Shaping a minibinder for a Streptomyces EF-hand protein

How does a small helical protein grip a surface that mixes oily rings, charged side chains and exposed backbone? Covering the rings frees water, but each polar group buried along the way needs a new partner. That is the problem posed by our target, an EF-hand domain-containing protein from Streptomyces.

Here is the target: MSQTFLERKIARCFDLLDRNSDGDLSRDDCVALARAAADASGFAAESADARRVHDAYIRLWEVLLAPMDSDGNGRISRDEYVTAVTGLSADPDGYADSLGVAVDAFVEAGDADRDGRLSQPEFWALYRATFPSLGREEIVDAFRHLDRNGDGHLTRQELSQSIREYLLSEDVNAPGNWFLGRVDI

And here is our 93-residue starting binder: MPEVLRRSLRAAFLLVRRYSPEVDEGSYEELLALLEDDDDAAAMFIVSVQRGVRRVLRANGGGDPEATSRQVARIFRRARRRARRKIRARRAQ

Predicted complex (target, then binder):
Amino acid sequence: MSQTFLERKIARCFDLLDRNSDGDLSRDDCVALARAAADASGFAAESADARRVHDAYIRLWEVLLAPMDSDGNGRISRDEYVTAVTGLSADPDGYADSLGVAVDAFVEAGDADRDGRLSQPEFWALYRATFPSLGREEIVDAFRHLDRNGDGHLTRQELSQSIREYLLSEDVNAPGNWFLGRVDI
Amino acid sequence: MPEVLRRSLRAAFLLVRRYSPEVDEGSYEELLALLEDDDDAAAMFIVSVQRGVRRVLRANGGGDPEATSRQVARIFRRARRRARRKIRARRAQ
């Protein structure tokens, strides 16, 4: 059985998040991501800003990721991840709030507590920390396509819509397909 | 260095100068030379300055320009010091 376009995008997202290529995501991986993102954004390790980022990534684990662990071993396999996220597309309105914790984590890491907008340097720092295997030109290309009005910032709404398009839609023409750089169709 | 980071670096420096004229214009060339080969240190510097200046302006409300100038200069120097440490740590690898 061949993978759909949507399944390939979801699997790519997992592979980019699995920084040590051990085939699993765990709560400790979320803590490490939070630490890397806060450091890249210039937050001091024990600051209130770093704590907010940590807490947002723990909510991401508890609300969105941990429920995907079907065998209860504290680790989410690639197959569990793809199956669970594909299932979110069957009820996109009901699971839109669940993806909101991922959006919140990015917003907290990149631009805590204001207009909810990410500048291009904030986006760069966040993406380098979150997806270290993603190429530098891919990060530039992602921002260019996701910044739909071309004003040099991503709103929370633009980021949310892009994540939904990437993880929930089969539409090969959706601008959110650029969320993790170019996707081969 | 991607053009977007170069433009953002210049804009962040001009933001510092707008509120802290005591930061010398010649500091920009030294800053660019420091950061031009380390895009991650450059991005960290830019976001630290933008956030720090925003917080100073929010706290002071425009009511004390001399205090604002000193605090913004301190934000600039602290961000530069952190970026320099990050670059040195990478080179020691």

Every structure, and every verdict on whether a change helps binding, is computed rather than measured. Each trial modifies the parent sequence, meaning the best design so far.

We begin with p.Arg55Thr, in the binder's third helix. With this change present, the hold on the target is predicted to loosen. The arginine forms a salt bridge with target Asp49 while lying near the like charge of target Arg52. The threonine variant cannot be placed reliably on the target, so the cause stays open, and we keep the arginine.

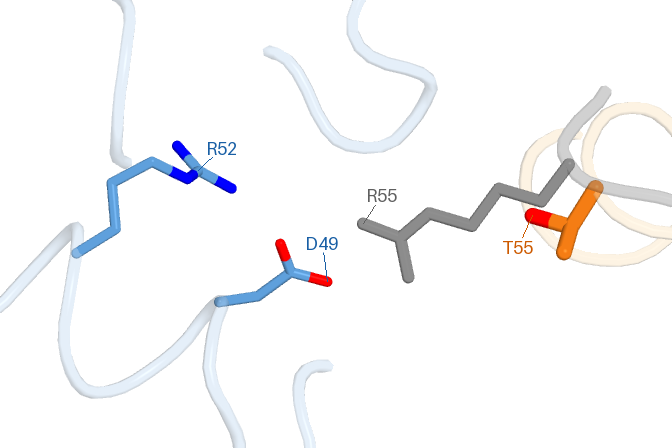
Here is p.Arg55Thr beside target Asp49 and Arg52, with the old side chain gray, the new one orange and the target's residues blue. Only one of the repeated predictions is pictured each time, with dashes for its possible hydrogen bonds; only those that persist from model to model count as bonds in the text.

The binder with p.Ser48Ala, in the same helix, is expected to underperform the parent sequence. Serine only grazes target Ser41 and Gly42, and the variant has no dependable pose. These contacts don't explain the loss, but serine stays.

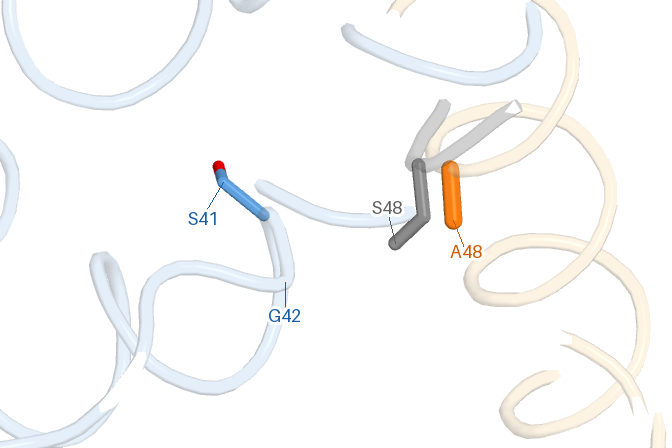
The change p.Ser48Ala is shown with target Ser41 and Gly42.

Our calculations indicate that p.Arg54Ile disfavors complex formation. This third-helix arginine pairs with target Asp111, and with isoleucine no clear binding geometry emerges. A hydrocarbon presumably offers this acidic loop little, and we retain arginine.

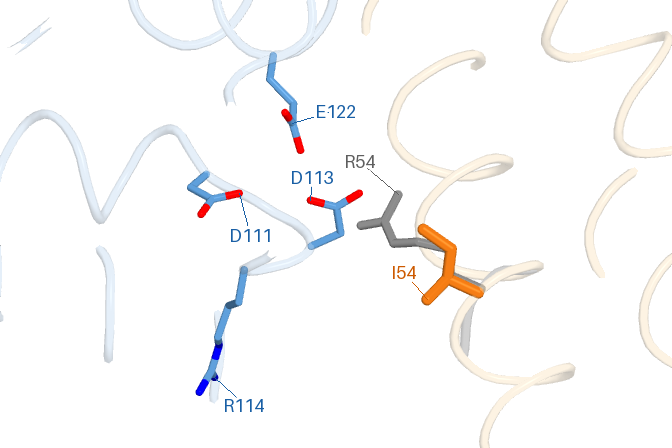
Target Asp111, Asp113, Arg114 and Glu122 are drawn around p.Arg54Ile.

With p.Asp39Ser + p.Asp40Ser + p.Met44Val + p.Arg55Met, all in the third helix, the predicted grip weakens. Both binder aspartates lie against target Trp124, with Asp39 bridging to target Arg136, and Asp40 bridging to target Arg128 and hydrogen-bonding to the tryptophan. Binder Met44 touches target Gly42, and Arg55 pairs with target Asp49. The variant's placement is uncertain, and we drop it without blaming any single change.

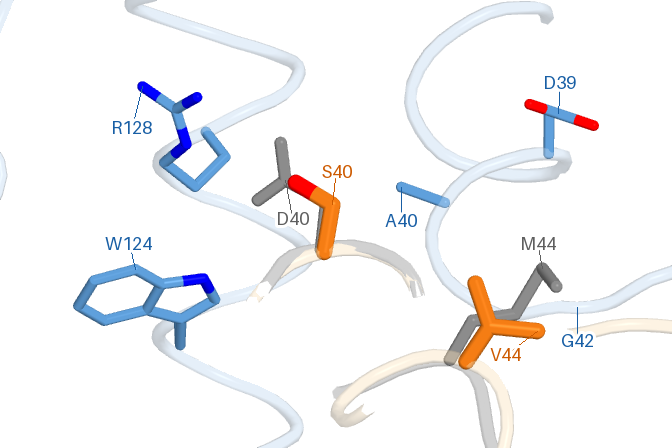
The changes p.Asp40Ser + p.Met44Val are laid onto the earlier pose, with target Asp39, Ala40, Gly42, Trp124 and Arg128.

The binder carrying p.Leu5Lys falls short of the parent sequence in the prediction. From the first helix, leucine rests on target Pro121 and Trp124. Lysine yields no trustworthy pose, plausibly because burying a charge against those rings is costly. Leucine remains.

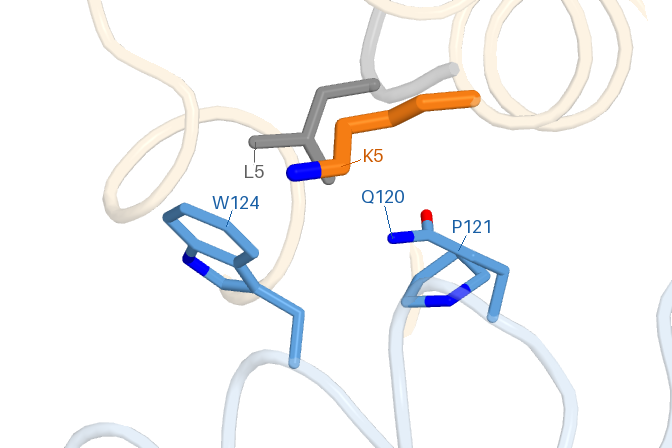
We see p.Leu5Lys with target Gln120, Pro121 and Trp124.

Next door, p.Val4Met is calculated to favor the complex. Valine reaches only target Gln120, whereas methionine also meets target Trp124 and Val140. A longer, flexible side chain seems to find nonpolar surface that valine misses. Elsewhere, binder Arg51 gains contact with target Ala112, and binder Arg55 is no longer close to target Arg52. This becomes the parent sequence.

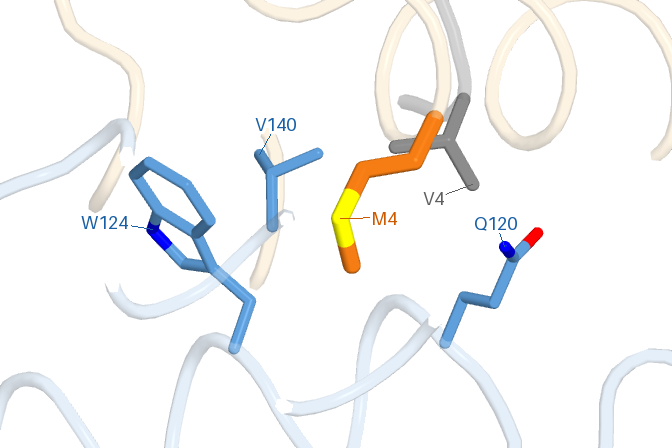
The change p.Val4Met appears with target Gln120, Trp124 and Val140.

With p.Ala43Trp in place, the hold is predicted to loosen greatly. This third-helix alanine sits directly against target Trp124, and the variant finds no convincing fit. A space that suits a methyl group probably cannot take an indole ring, so we keep alanine.

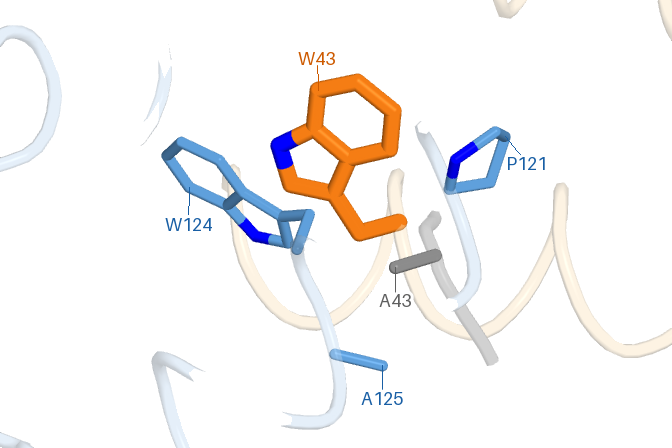
Target Pro121, Trp124 and Ala125 accompany p.Ala43Trp.

The binder with p.Ala79Gln is predicted to outbind the parent sequence. Neither residue at this fourth-helix position makes a lasting contact with the target. Binder Met4 trades target Trp124 for Phe143, but that hardly explains the gain. We carry glutamine forward.

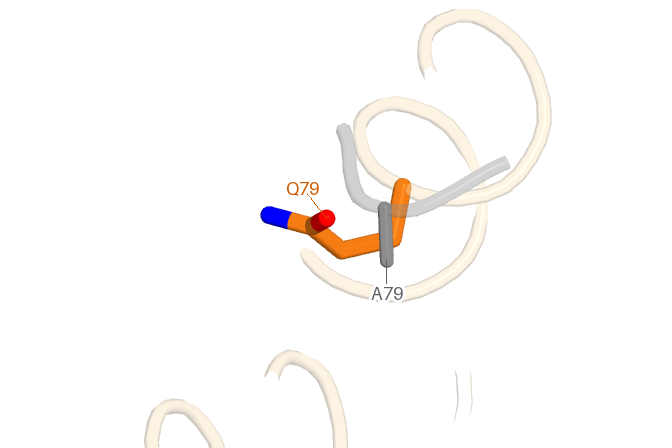
Here is p.Ala79Gln, with no target residue near enough to draw.

Our calculations find p.Lys86Arg, also in the fourth helix, roughly neutral toward complex formation. Both residues form a salt bridge with target Asp39, suggesting that either positive group serves. The parent sequence keeps lysine.

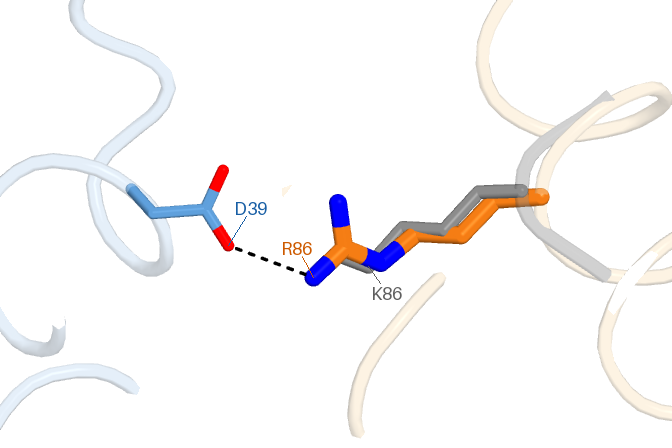
The change p.Lys86Arg is drawn with target Asp39.

Put in p.Leu5His, and the modelled grip weakens sharply. Histidine still touches target Trp124 and adds a hydrogen bond to target Gln120, but gives up leucine's contact with target Pro121. Binder Ala43 picks up that proline, while binder Pro2 loses the tryptophan. Taken with the lysine result, this suggests a preference for plain hydrocarbon here, and leucine stays.

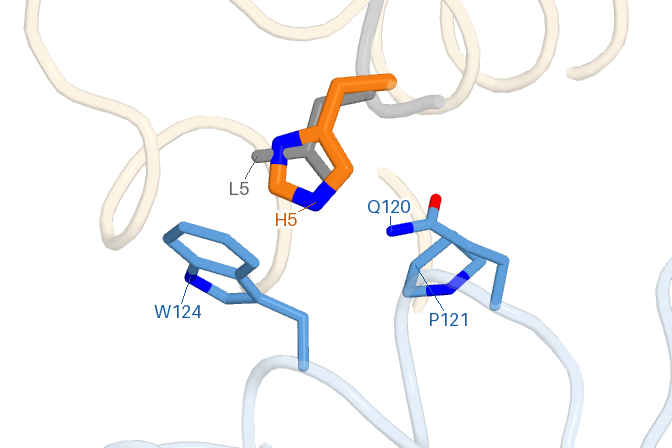
We see p.His5's introduction, p.Leu5His, beside target Gln120, Pro121 and Trp124.

The binder with p.Ala43Leu is expected to fall far below the parent sequence. Alanine's close fit against target Trp124 gives way to an uncertain pose. Even leucine appears too bulky, and we discard it.

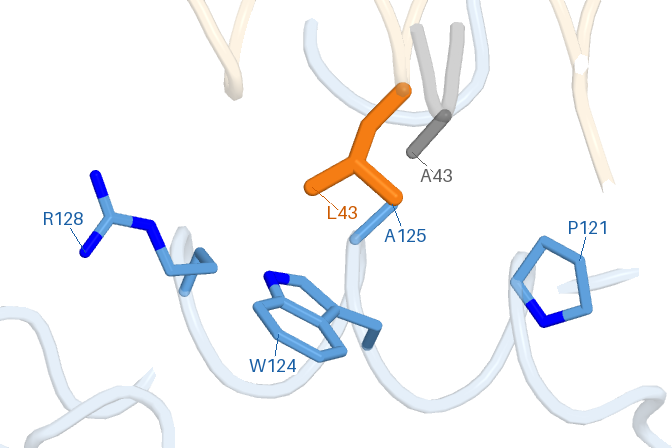
Target Pro121, Trp124, Ala125 and Arg128 are shown around p.Ala43Leu.

The calculations indicate that p.Arg55Glu leaves complex formation about unchanged. The salt bridge to target Asp49 disappears, and glutamate finds no stable partner. That bridge therefore looks dispensable, at least in this parent sequence, and its loss is a poor explanation for the earlier threonine result. We stay with arginine.

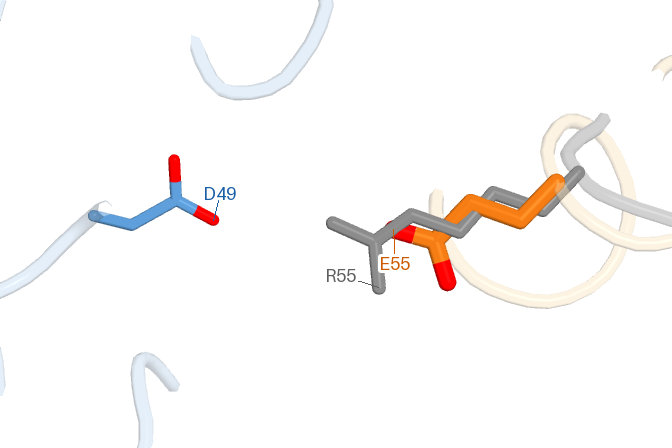
The change p.Arg55Glu appears with target Asp49.

Provided p.Ala11Glu is present, the hold is predicted to tighten. This first-helix position has no persistent contact with the target before or after, so the contacts offer no reason. Glutamate joins the parent sequence.

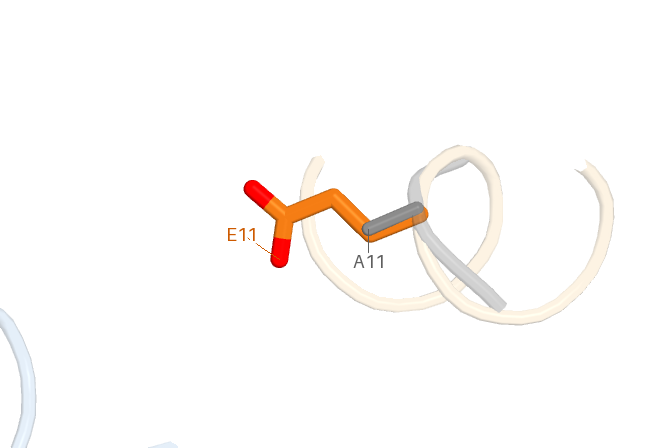
Here is p.Ala11Glu, with no target residue close enough to show.

The binder with p.Pro2Leu + p.Leu31Val + p.Met44Trp + p.Lys86Arg is computed to outbind the parent sequence. Binder Met44 by now only brushes the target, whereas tryptophan lies on target Ala40 and Gly42 and hydrogen-bonds to the backbone of target Asp39. An indole, with its broad face and hydrogen-bond donor, plausibly suits such exposed backbone. In the binder's opening loop, Leu2 keeps proline's contact with target Trp124 and adds target Arg136 and Val140.

Position 31, in the second helix, stays out of the interface, and binder Arg86 preserves the bridge to target Asp39. Meanwhile, binder Met4 exchanges target Val140 for Trp124, binder Leu5 leaves that tryptophan, and binder Arg82 loses its hydrogen bond to target Gly42. We adopt all four changes, though none can claim the credit alone.

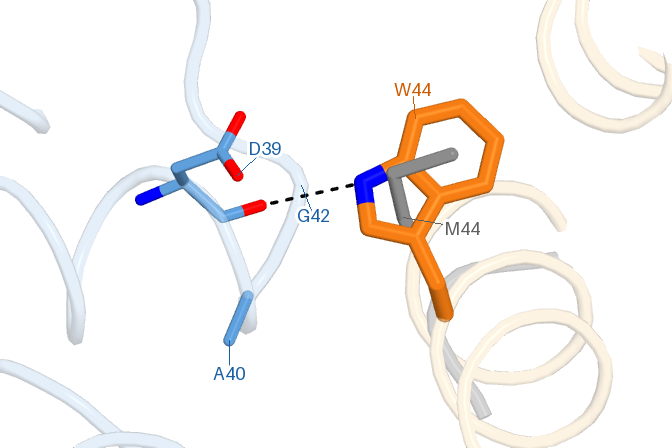
The change p.Met44Trp is shown with target Asp39, Ala40 and Gly42.

Our calculations indicate that p.Ala83Leu favors the complex. Neither side chain at this fourth-helix position steadily touches the target, leaving the benefit unexplained. We carry leucine forward.

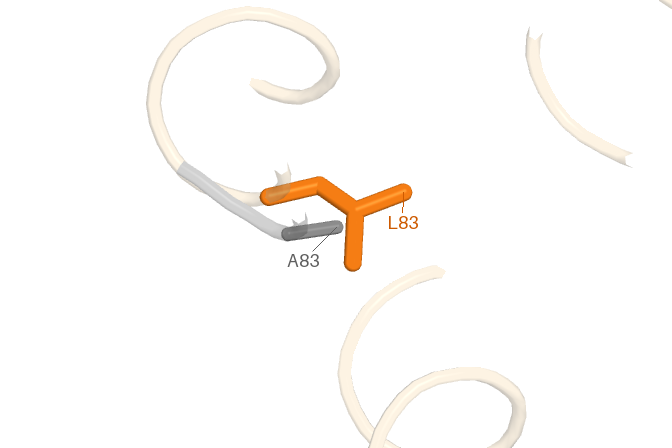
We see p.Ala83Leu, with no target residue in drawing range.

With p.Leu5Ile + p.Ala43Tyr + p.Trp44Ser + p.Arg86Lys, the predicted hold loosens drastically. In the parent sequence, these positions meet target Pro121, Trp124, the stretch around Ala40, and Asp39, respectively. The variant has no reliable pose. Crowding at binder position 43 would fit the earlier trials, but this one cannot isolate it, and we keep none of the changes.

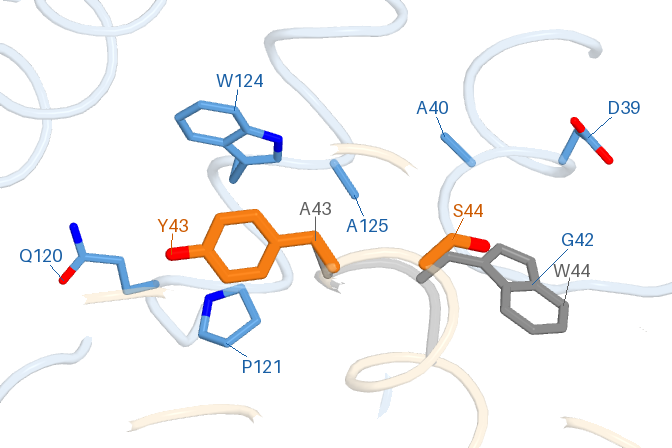
The changes p.Ala43Tyr + p.Trp44Ser appear with target Asp39, Ala40, Gly42, Gln120, Pro121, Trp124 and Ala125.

The binder with p.Asp39Gly is predicted to underperform the parent sequence. Aspartate leans on target Trp124 and pairs with target Arg136, while glycine scarcely reaches the ring and has no charge to offer. Binder Leu5 also loses target Pro121. The missing contacts, and perhaps a floppier helix, could account for this. Aspartate stays.

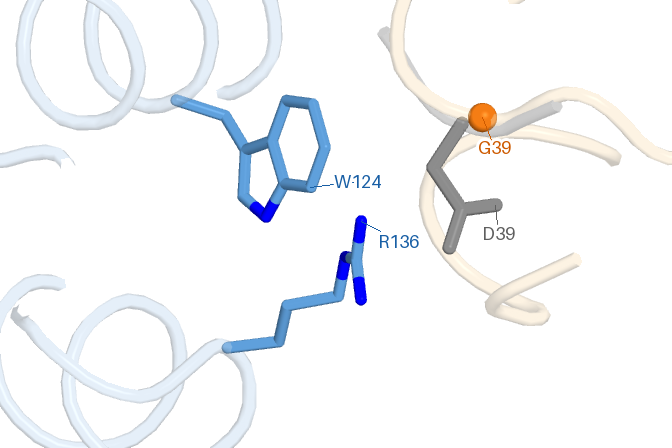
Target Trp124 and Arg136 are drawn beside p.Asp39Gly.

The calculations show p.Asp40Met + p.Ser48Ala + p.Arg51Gln + p.Arg54Gln strongly disfavoring the complex. Binder Asp40 hydrogen-bonds to target Trp124 and now pairs with both target Arg128 and Arg136, while methionine merely touches target Ala40 and Ala125. Binder Arg51 hydrogen-bonds to the backbone of target Ser41 and Gly42, while glutamine turns to target Gly110, Asp111 and Glu122. Position 54 loses its salt bridge, by now with target Asp113, and position 48 its faint touch on target Gly42. Binder Leu2 and Leu5 shift partners, and Trp44 loses its backbone hydrogen bond. Lost charge pairing is a plausible cause, though we cannot apportion it, and we reject the set.

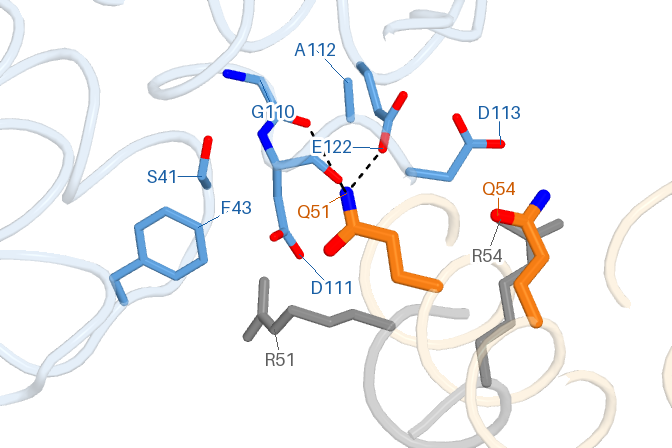
The changes p.Arg51Gln + p.Arg54Gln are shown with target Ser41, Phe43, Gly110, Asp111, Ala112, Asp113 and Glu122.

The best design overall thus carries p.Pro2Leu + p.Val4Met + p.Ala11Glu + p.Leu31Val + p.Met44Trp + p.Ala79Gln + p.Ala83Leu + p.Lys86Arg. Its interface is modelled with confidence, and it is predicted to bind far better than the start.

Its sequence is: MLEMLRRSLREAFLLVRRYSPEVDEGSYEEVLALLEDDDDAAAWFIVSVQRGVRRVLRANGGGDPEATSRQVARIFRRQRRRLRRRIRARRAQ

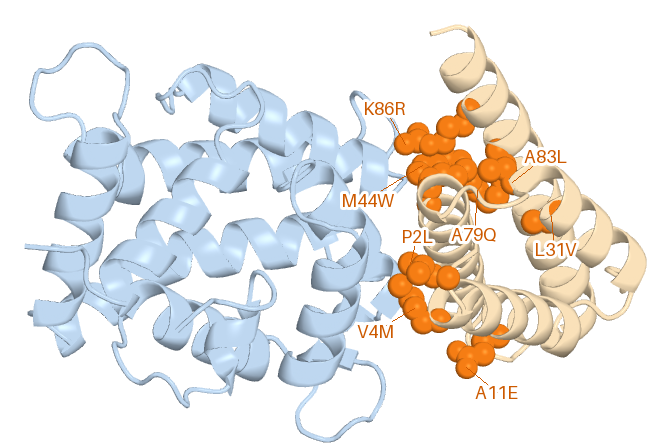
The whole final complex has the target in pale blue, the binder in pale orange, and side chains that differ from the start as orange spheres.

So what does this target want? Around its Pro121, Trp124 and Val140, the predictions favor nonpolar binder residues: methionine at 4, leucine at 5 and a small alanine at 43, accompanied by Leu2 and the untested Ile46 and Val47. They favor aspartates at binder positions 39 and 40, facing target Arg128 and Arg136, and positive charges at 54 and 86, facing target Asp113 and Asp39. Along the target's backbone from Asp39 to Gly42, the favored design supplies hydrogen bonds from Trp44, Arg51 and, once again, Arg82, though none was tested alone.

The predictions also prefer binder Glu11, Ser48, Gln79 and Leu83, for reasons the contacts do not reveal, and accept arginine or glutamate at 55 while disfavoring threonine. Above all, they argue against bulk at 43, polar side chains at 5, and removing the charges at 39, 40 and 54.